Biochemist: A phenylalanine sits in one of the target's loops, flanked by serine and valine. How does an 83-residue minibinder engage the site around it? The target is a lipid/polyisoprenoid-binding YceI-like domain-containing protein from Flavobacteriaceae.

Its sequence is: MQRFITLFFICLYFIGYTQESSIDFVIKNVGVNVDGHFNTFAIQANISKEGRLERITSTIEVKSIETGIDSRDEHILKEDYFDAEKHKSIALKSTKINKLDTGSFEVVANLTIKGKTKTISIPVMLQKIKGYYKITANFEINRKDFGVGGGSFVLGKTVKITVVHYQDL

The binder starts as: EEEEEEEEEEEEELKKLKEKLIKEGEKRLRKYLEKGEINEKEFEFYLKELYLAIEWQDNPEAAREALKKFMEMVREFIKKKKQ

Structure prediction before any mutation:
């Protein structure tokens, strides 16, 4: 009986260790949320031994987008949106990182979407957890700055982005 | 298996509803065009936006509400043009 209970708890404990990073977004269409994410991406953070976030780079495979409706995903990949045949990836590269508080940083970065690069500032939280770092960011972009979807009567310009990244020590 | 078949039926019904809602929206936009309240360029723009508003909805209630909201936005735009 004791061994059986112990094995059960060990299995639950291991499930909790396998954490996957995510990039999620929300945009409005006639005031209704359209939620999506990217399935294929890479995020790399350089963190000093003192726990300072020194650099972040990221790439996203645009074709890995999923919003829950296949025809919508196909539409978003077309020429007036991502134009994914010509612009296969989204890239972010930090240029300056300012410490704001313990575990809190302002990341100034170049974001490239659809061949257009814009400098943005992202508030980033960094947590050291046993066995890994957890990096979180919540920020907004204007899709029109990158030529994604152009002017629209029904589609909002603001894209709300949530990133959760797990990285080994 | 039974759950997959039910999902396929719901998707087909939603697709049919969207087609119906788009036709209804187009009829209303065409009335504005015929009355001269929007021009041909505006009609073509609104028709594309109507498709976007309806096709991107996940369920029947959202699709019906999207048509209602879309037509309200068009009516408000037309009112502002007259003033």
């Amino acid at each position: 009986m004791q061994r059986f209970i112990t094995l059960f708890f060990i299995c639950l404990y291991f499930i909790g260790y396998t954490q996957e990073s995510s990039i999620d977004f929300v945009i409005k269409n006639v005031g209704v949320n359209v939620d999506g994410h990217f399935n294929t991406f890479a995020i790399q953070a350089n963190i000093s031994k003192e726990g300072r976030l020194e650099r972040i780079t990221s790439t996203i495979e645009v074709k890995s987008i999923e919003t829950g409706i296949d025809s919508r995903d196909e539409h978003i990949l077309k020429e007036d949106y991502f134009d994914a045949e010509k612009h296969k990836s989204i890239a972010l590269k930090s240029t300056k990182i300012n410490k704001l508080d313990t575990g809190s940083f302002e990341v100034v970065a170049n974001l490239t979407i659809k061949g257009k690069t814009k400098t943005i500032s992202i508030p980033v939280m960094l947590q050291k957890i046993k066995g890994y770092y957890k990096i979180t960011a919540n920020f907004e972009i204007n899709r029109k700055d990158f030529g994604v979807g152009g002017g629209s009567f029904v589609l909002g310009k603001t894209v709300k982005i949530t990133v959760v990244h797990y990285q080994d020590l | 298996e039974e759950e997959e078949e039910e999902e396929e039926e719901e998707e087909e019904e939603l697709k049919k509803l969207k087609e119906k809602l788009i036709k209804e929206g187009e009829k209303r936009l065409r009335k504005y065009l015929e009355k001269g309240e929007i021009n041909e360029k505006e009609f073509e723009f609104y028709l594309k936006e109507l498709y976007l508003a309806i096709e991107w909805q996940d369920n029947p209630e959202a699709a019906r509400e999207a048509l209602k909201k879309f037509m309200e936005m068009v009516r408000e735009f037309i009112k502002k043009k007259k003033q």

Structural biologist: The binder's second and third helices meet that phenylalanine, F153, and the end of the second reaches a target helix carrying R72, H75 and I76. All structures and effects on binding here are computed, not measured.

Biochemist: The first step is F70M, in the binder's third helix, where the ring lies against target F153 and V154. What happens?

Structural biologist: It ranks about the same, so F70 stays. Methionine keeps target F153 and loses V154, which suggests the latter contact matters little here.

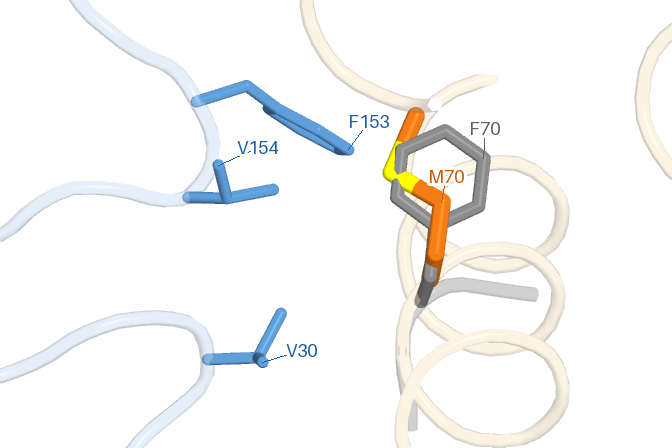
F70M near target V30, F153 and V154, with the old side chain gray, the new one orange and target residues blue. The close-ups each come from a single predicted structure, whose polar contacts are dashed; the text counts only contacts that most of the models share.

Biochemist: In the binder's second helix, E49 touches target S152, F153 and V154, hydrogen bonding to the serine and to the backbone of the others. What about E49L?

Structural biologist: That ranks far worse and is dropped. Leucine touches the same residues without the hydrogen bonds, and binder F45 and V74 lose target F153. The carboxylate probably holds this loop in position.

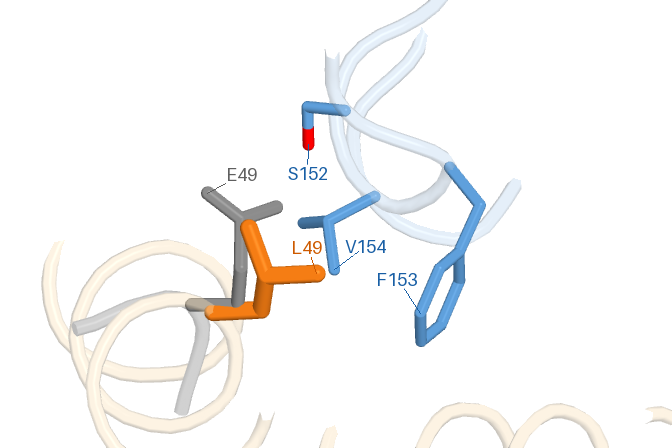
E49L beside target S152, F153 and V154.

Biochemist: And E55K+W56F, further along that helix? Binder E55 grazes target I69. W56 nestles among target N29, V34, R72, H75, I76, Y81 and L155, hydrogen bonding to H75 and, through its backbone, to R72.

Structural biologist: The pair is predicted to be harmful and is left out. Phenylalanine touches target I69, S71, R72 and H75 without those bonds, lysine has no stable partner, and binder D58 loses its salt bridge to target R72. Losing the indole is the likely cause, though the replacements aren't separated.

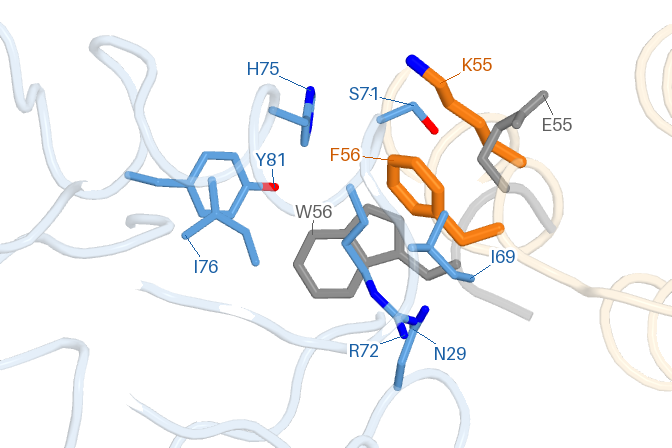
E55K+W56F with target residues including R72, H75, I76 and Y81.

Biochemist: Y51K+A53G is also in the second helix. Y51 makes no lasting target contact, while A53 rests on target V30 and V154.

Structural biologist: This ranks better and becomes the working design. Lysine stays off the target, while glycine trades alanine's packing for a backbone hydrogen bond to target N29. Removing the methyl may let the helix settle closer, but neither replacement can take sole credit.

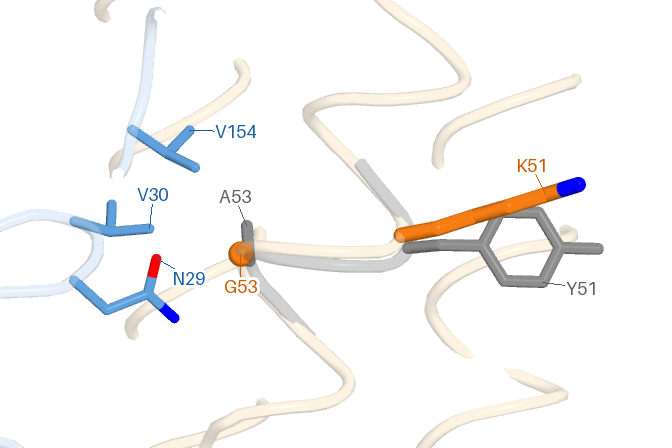
Y51K+A53G with target N29, V30 and V154.

Biochemist: What of A62L+E65Y, in the third helix? Neither original residue consistently reaches the target.

Structural biologist: Together they are predicted to be helpful, and both carry forward. The new side chains lie against target V32, as does binder Q57 now. Covering that nonpolar valine plausibly explains the joint gain.

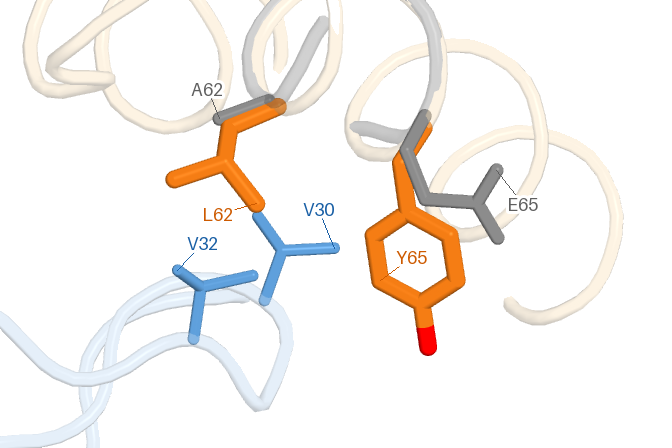
A62L+E65Y near target V30 and V32.

Biochemist: How does W56Y fare? In the working design, the tryptophan contacts target R72, H75, I76, Y81 and L155, with its hydrogen bonds intact.

Structural biologist: It ranks far worse, so tryptophan remains. Tyrosine touches only target I69, S71 and R72. Binder L52 loses target V154, and the G53 hydrogen bond and D58 salt bridge disappear. As with phenylalanine, a single ring seems unable to fill the indole's place.

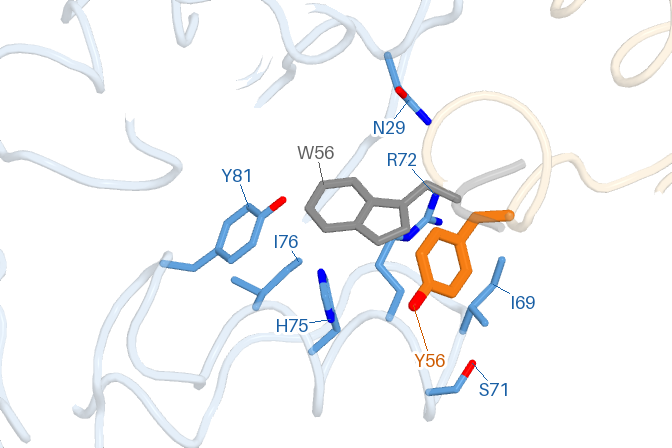
W56Y with target residues including I69, S71, R72 and H75.

Biochemist: Next door, binder loop residue Q57 hydrogen bonds to the backbone of target N29 and touches V32. What does Q57L do?

Structural biologist: It is predicted to be harmful and isn't kept. Leucine retains target V32, but its side chain cannot hydrogen bond. Binder L52 also loses its bond to target N29, and binder D58 exchanges its salt bridge for contact with target I69. The amide may keep this region aligned.

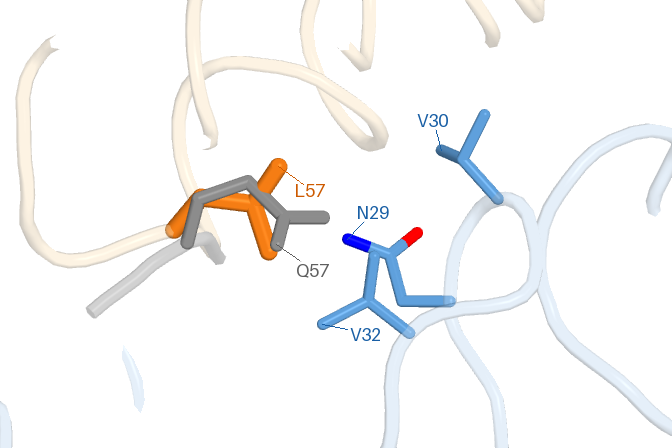
Q57L beside target N29, V30 and V32.

Biochemist: Take K48R+M73P. K48, in the second helix, brushes target D80, and M73, in the third, leans on target F153.

Structural biologist: That step ranks worse and is discarded. Arginine skims target G151, and proline still meets F153. Binder Q57 gains a hydrogen bond to target N29 as G53 loses its own, and binder K69 leaves target V30. Proline may distort the helix, although arginine could contribute.

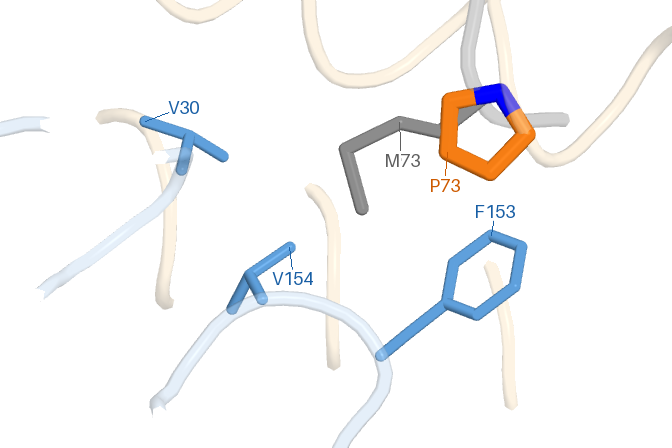
M73P near target V30, F153 and V154.

Biochemist: Binder Y46 also touches target F153, from the second helix. What about Y46M?

Structural biologist: It is predicted to be harmless, but brings no gain, so Y46 stays. Methionine makes no persistent target contact, suggesting that this piece of the packing is dispensable.

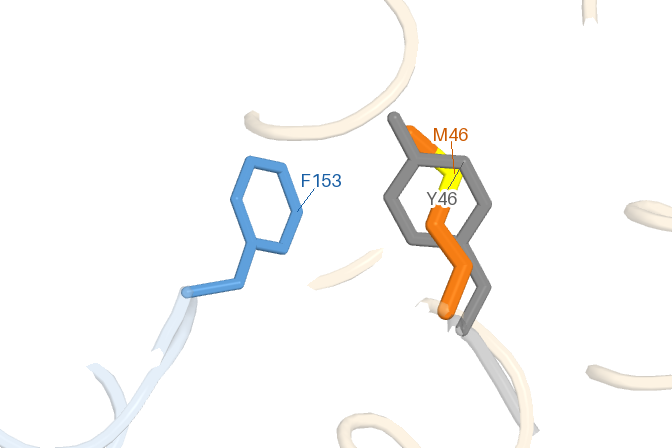
Y46M with target F153.

Biochemist: And E49Y, replacing the glutamate that hydrogen bonds to target S152 and the F153 and V154 backbone?

Structural biologist: The design ranks far worse, and glutamate is retained. Tyrosine lies along the same loop without those bonds, and binder W56 loses its packing against target H75. Like leucine, it apparently cannot replace a carboxylate, which is well suited to accepting bonds from backbone amides.

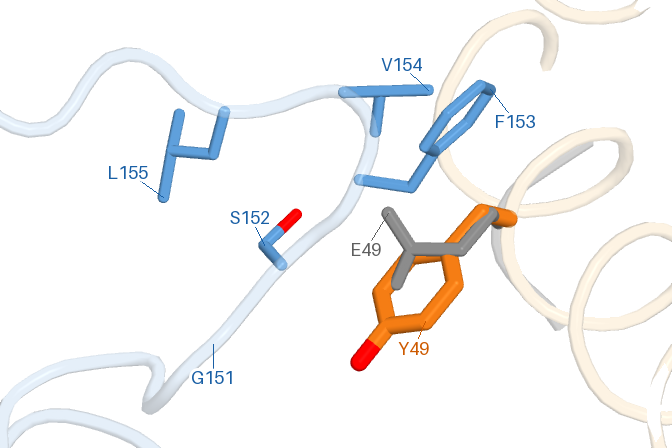
E49Y beside the target loop from G151 to L155.

Biochemist: D58S+A66K changes the loop aspartate paired with target R72 and a third-helix alanine just within reach of target V30. How does that go?

Structural biologist: It is predicted to be very harmful, so neither is kept. Serine touches target I69, while lysine hydrogen bonds to target N29 and lies across V30 and V32. Binder G53 loses its hydrogen bond, and Q57 loses target V32. The missing salt bridge, crowding by lysine, or both could be responsible.

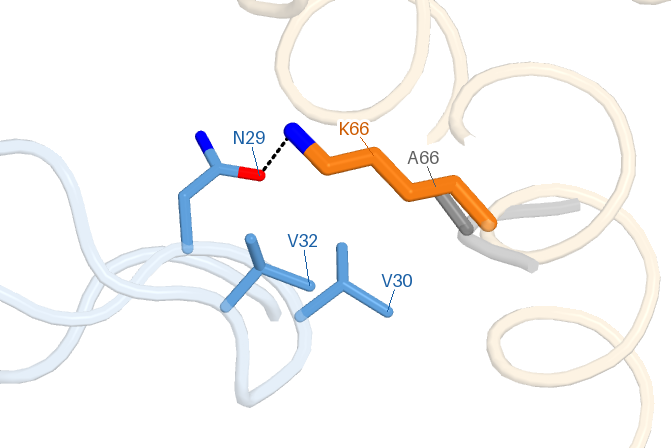
A66K with target N29, V30 and V32.

Biochemist: What about K69Q+V74I in the third helix? K69 rests against target V30, and V74 against target F153.

Structural biologist: The ranking hardly moves, and the working design stands. Glutamine only grazes target V30, which binder M73 now touches, while isoleucine keeps target F153. Binder G53 loses its hydrogen bond. These small shifts may offset each other.

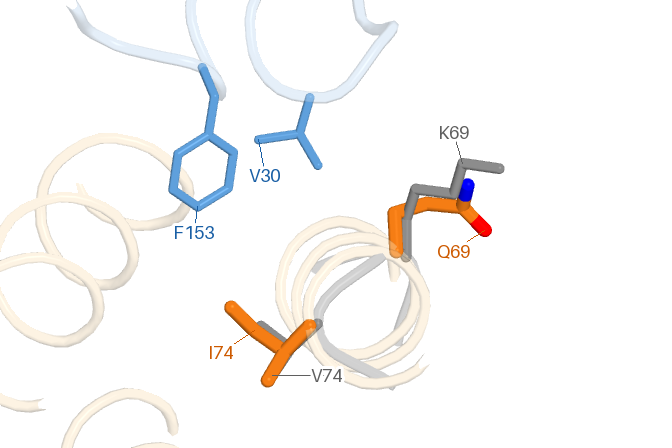
K69Q+V74I near target V30 and F153.

Biochemist: Consider L52S+W56E. In the second helix, L52 touches target V154 and bonds through its backbone to target N29. W56 still sits among target R72, H75, I76, Y81 and L155.

Structural biologist: This ranks far worse and is set aside. The binder cannot be placed reliably, so there are no new contacts to interpret. Swapping large hydrophobic side chains for polar ones probably removes important packing, though their shares are unknown.

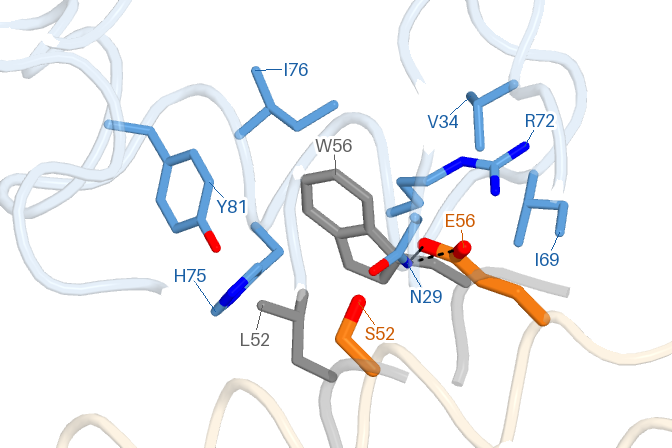
L52S+W56E with target residues including N29, R72, H75 and Y81.

Biochemist: What happens with F70V, shortening the third-helix residue that meets target F153 and V154?

Structural biologist: Valine ranks better and joins the working design. It touches only target F153. Binder W56 regains target V34, and Q57 gains a hydrogen bond to target N29, while binder G53, Q57 and K69 lose target N29, V32 and V30, respectively. Methionine also gives up target V154, without benefit, so valine's compactness may be what lets the interface settle differently.

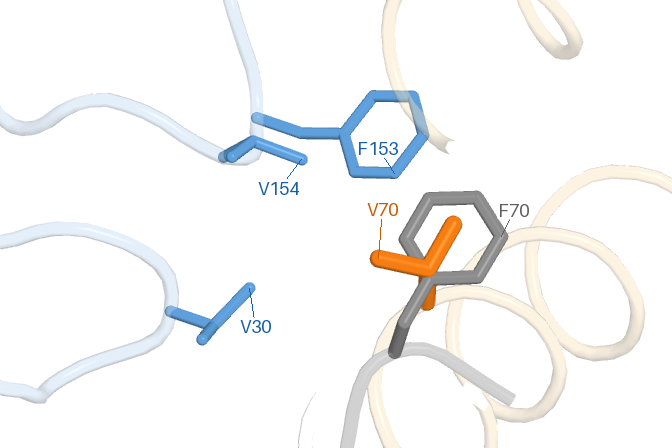
F70V near target V30, F153 and V154.

Biochemist: And K79E, a charge reversal at a third-helix position with no regular target contact?

Structural biologist: It is predicted to be harmless, ranking about level, and isn't adopted. Glutamate finds no stable partner either, presumably because it is too far from the target.

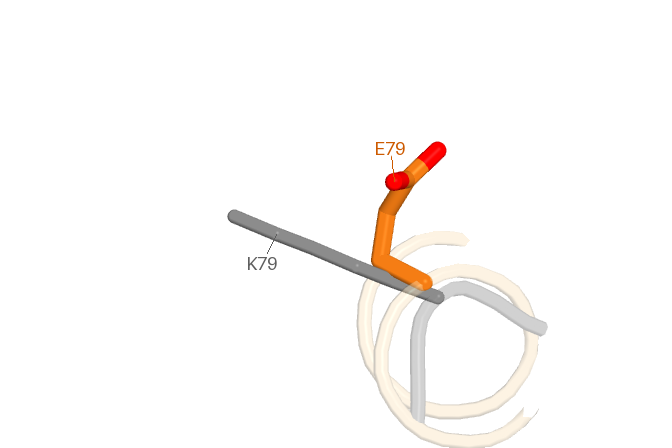
K79E, with no target residue close enough to be drawn.

Biochemist: Which design comes out best overall?

Structural biologist: The one carrying Y51K+A53G+A62L+E65Y+F70V. It ranks far better than the start, and its interface is predicted with confidence.

Its sequence is: EEEEEEEEEEEEELKKLKEKLIKEGEKRLRKYLEKGEINEKEFEFYLKELKLGIEWQDNPELARYALKKVMEMVREFIKKKKQ

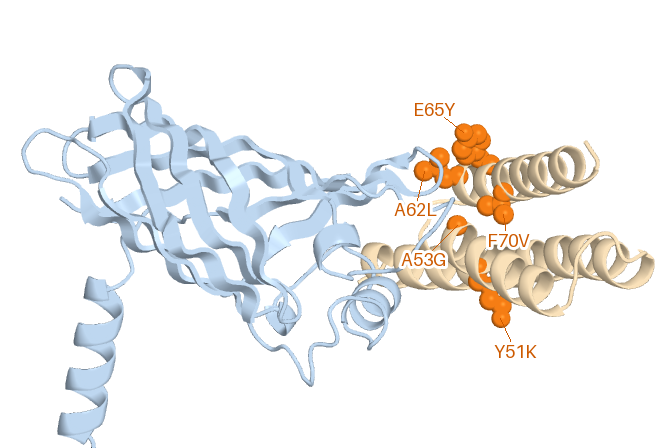
The final complex, with the target pale blue, the binder pale orange and side chains that differ from the start as orange spheres.

Biochemist: So what does this target want from a binder?

Structural biologist: The predictions favor glutamate at binder position 49, hydrogen bonding to the target's S152 to V154 loop, and tryptophan at 56, filling the space by target H75, I76 and Y81. They also favor glutamine at 57 for target N29 and probably aspartate at 58 for target R72, though that position never changes alone.

Around these, they favor leucine at 62 with tyrosine at 65 over target V32, glycine at 53 together with lysine at 51, and a compact valine at 70 against target F153. Binder positions 46, 69, 74 and 79 tolerate the replacements tried. The predictions argue against trading the hydrogen bonds at 49 or 57 for packing alone, and against smaller rings at 56. On the evidence of paired replacements, they also discourage serine at 52 with glutamate at 56, lysine at 66 and proline at 73.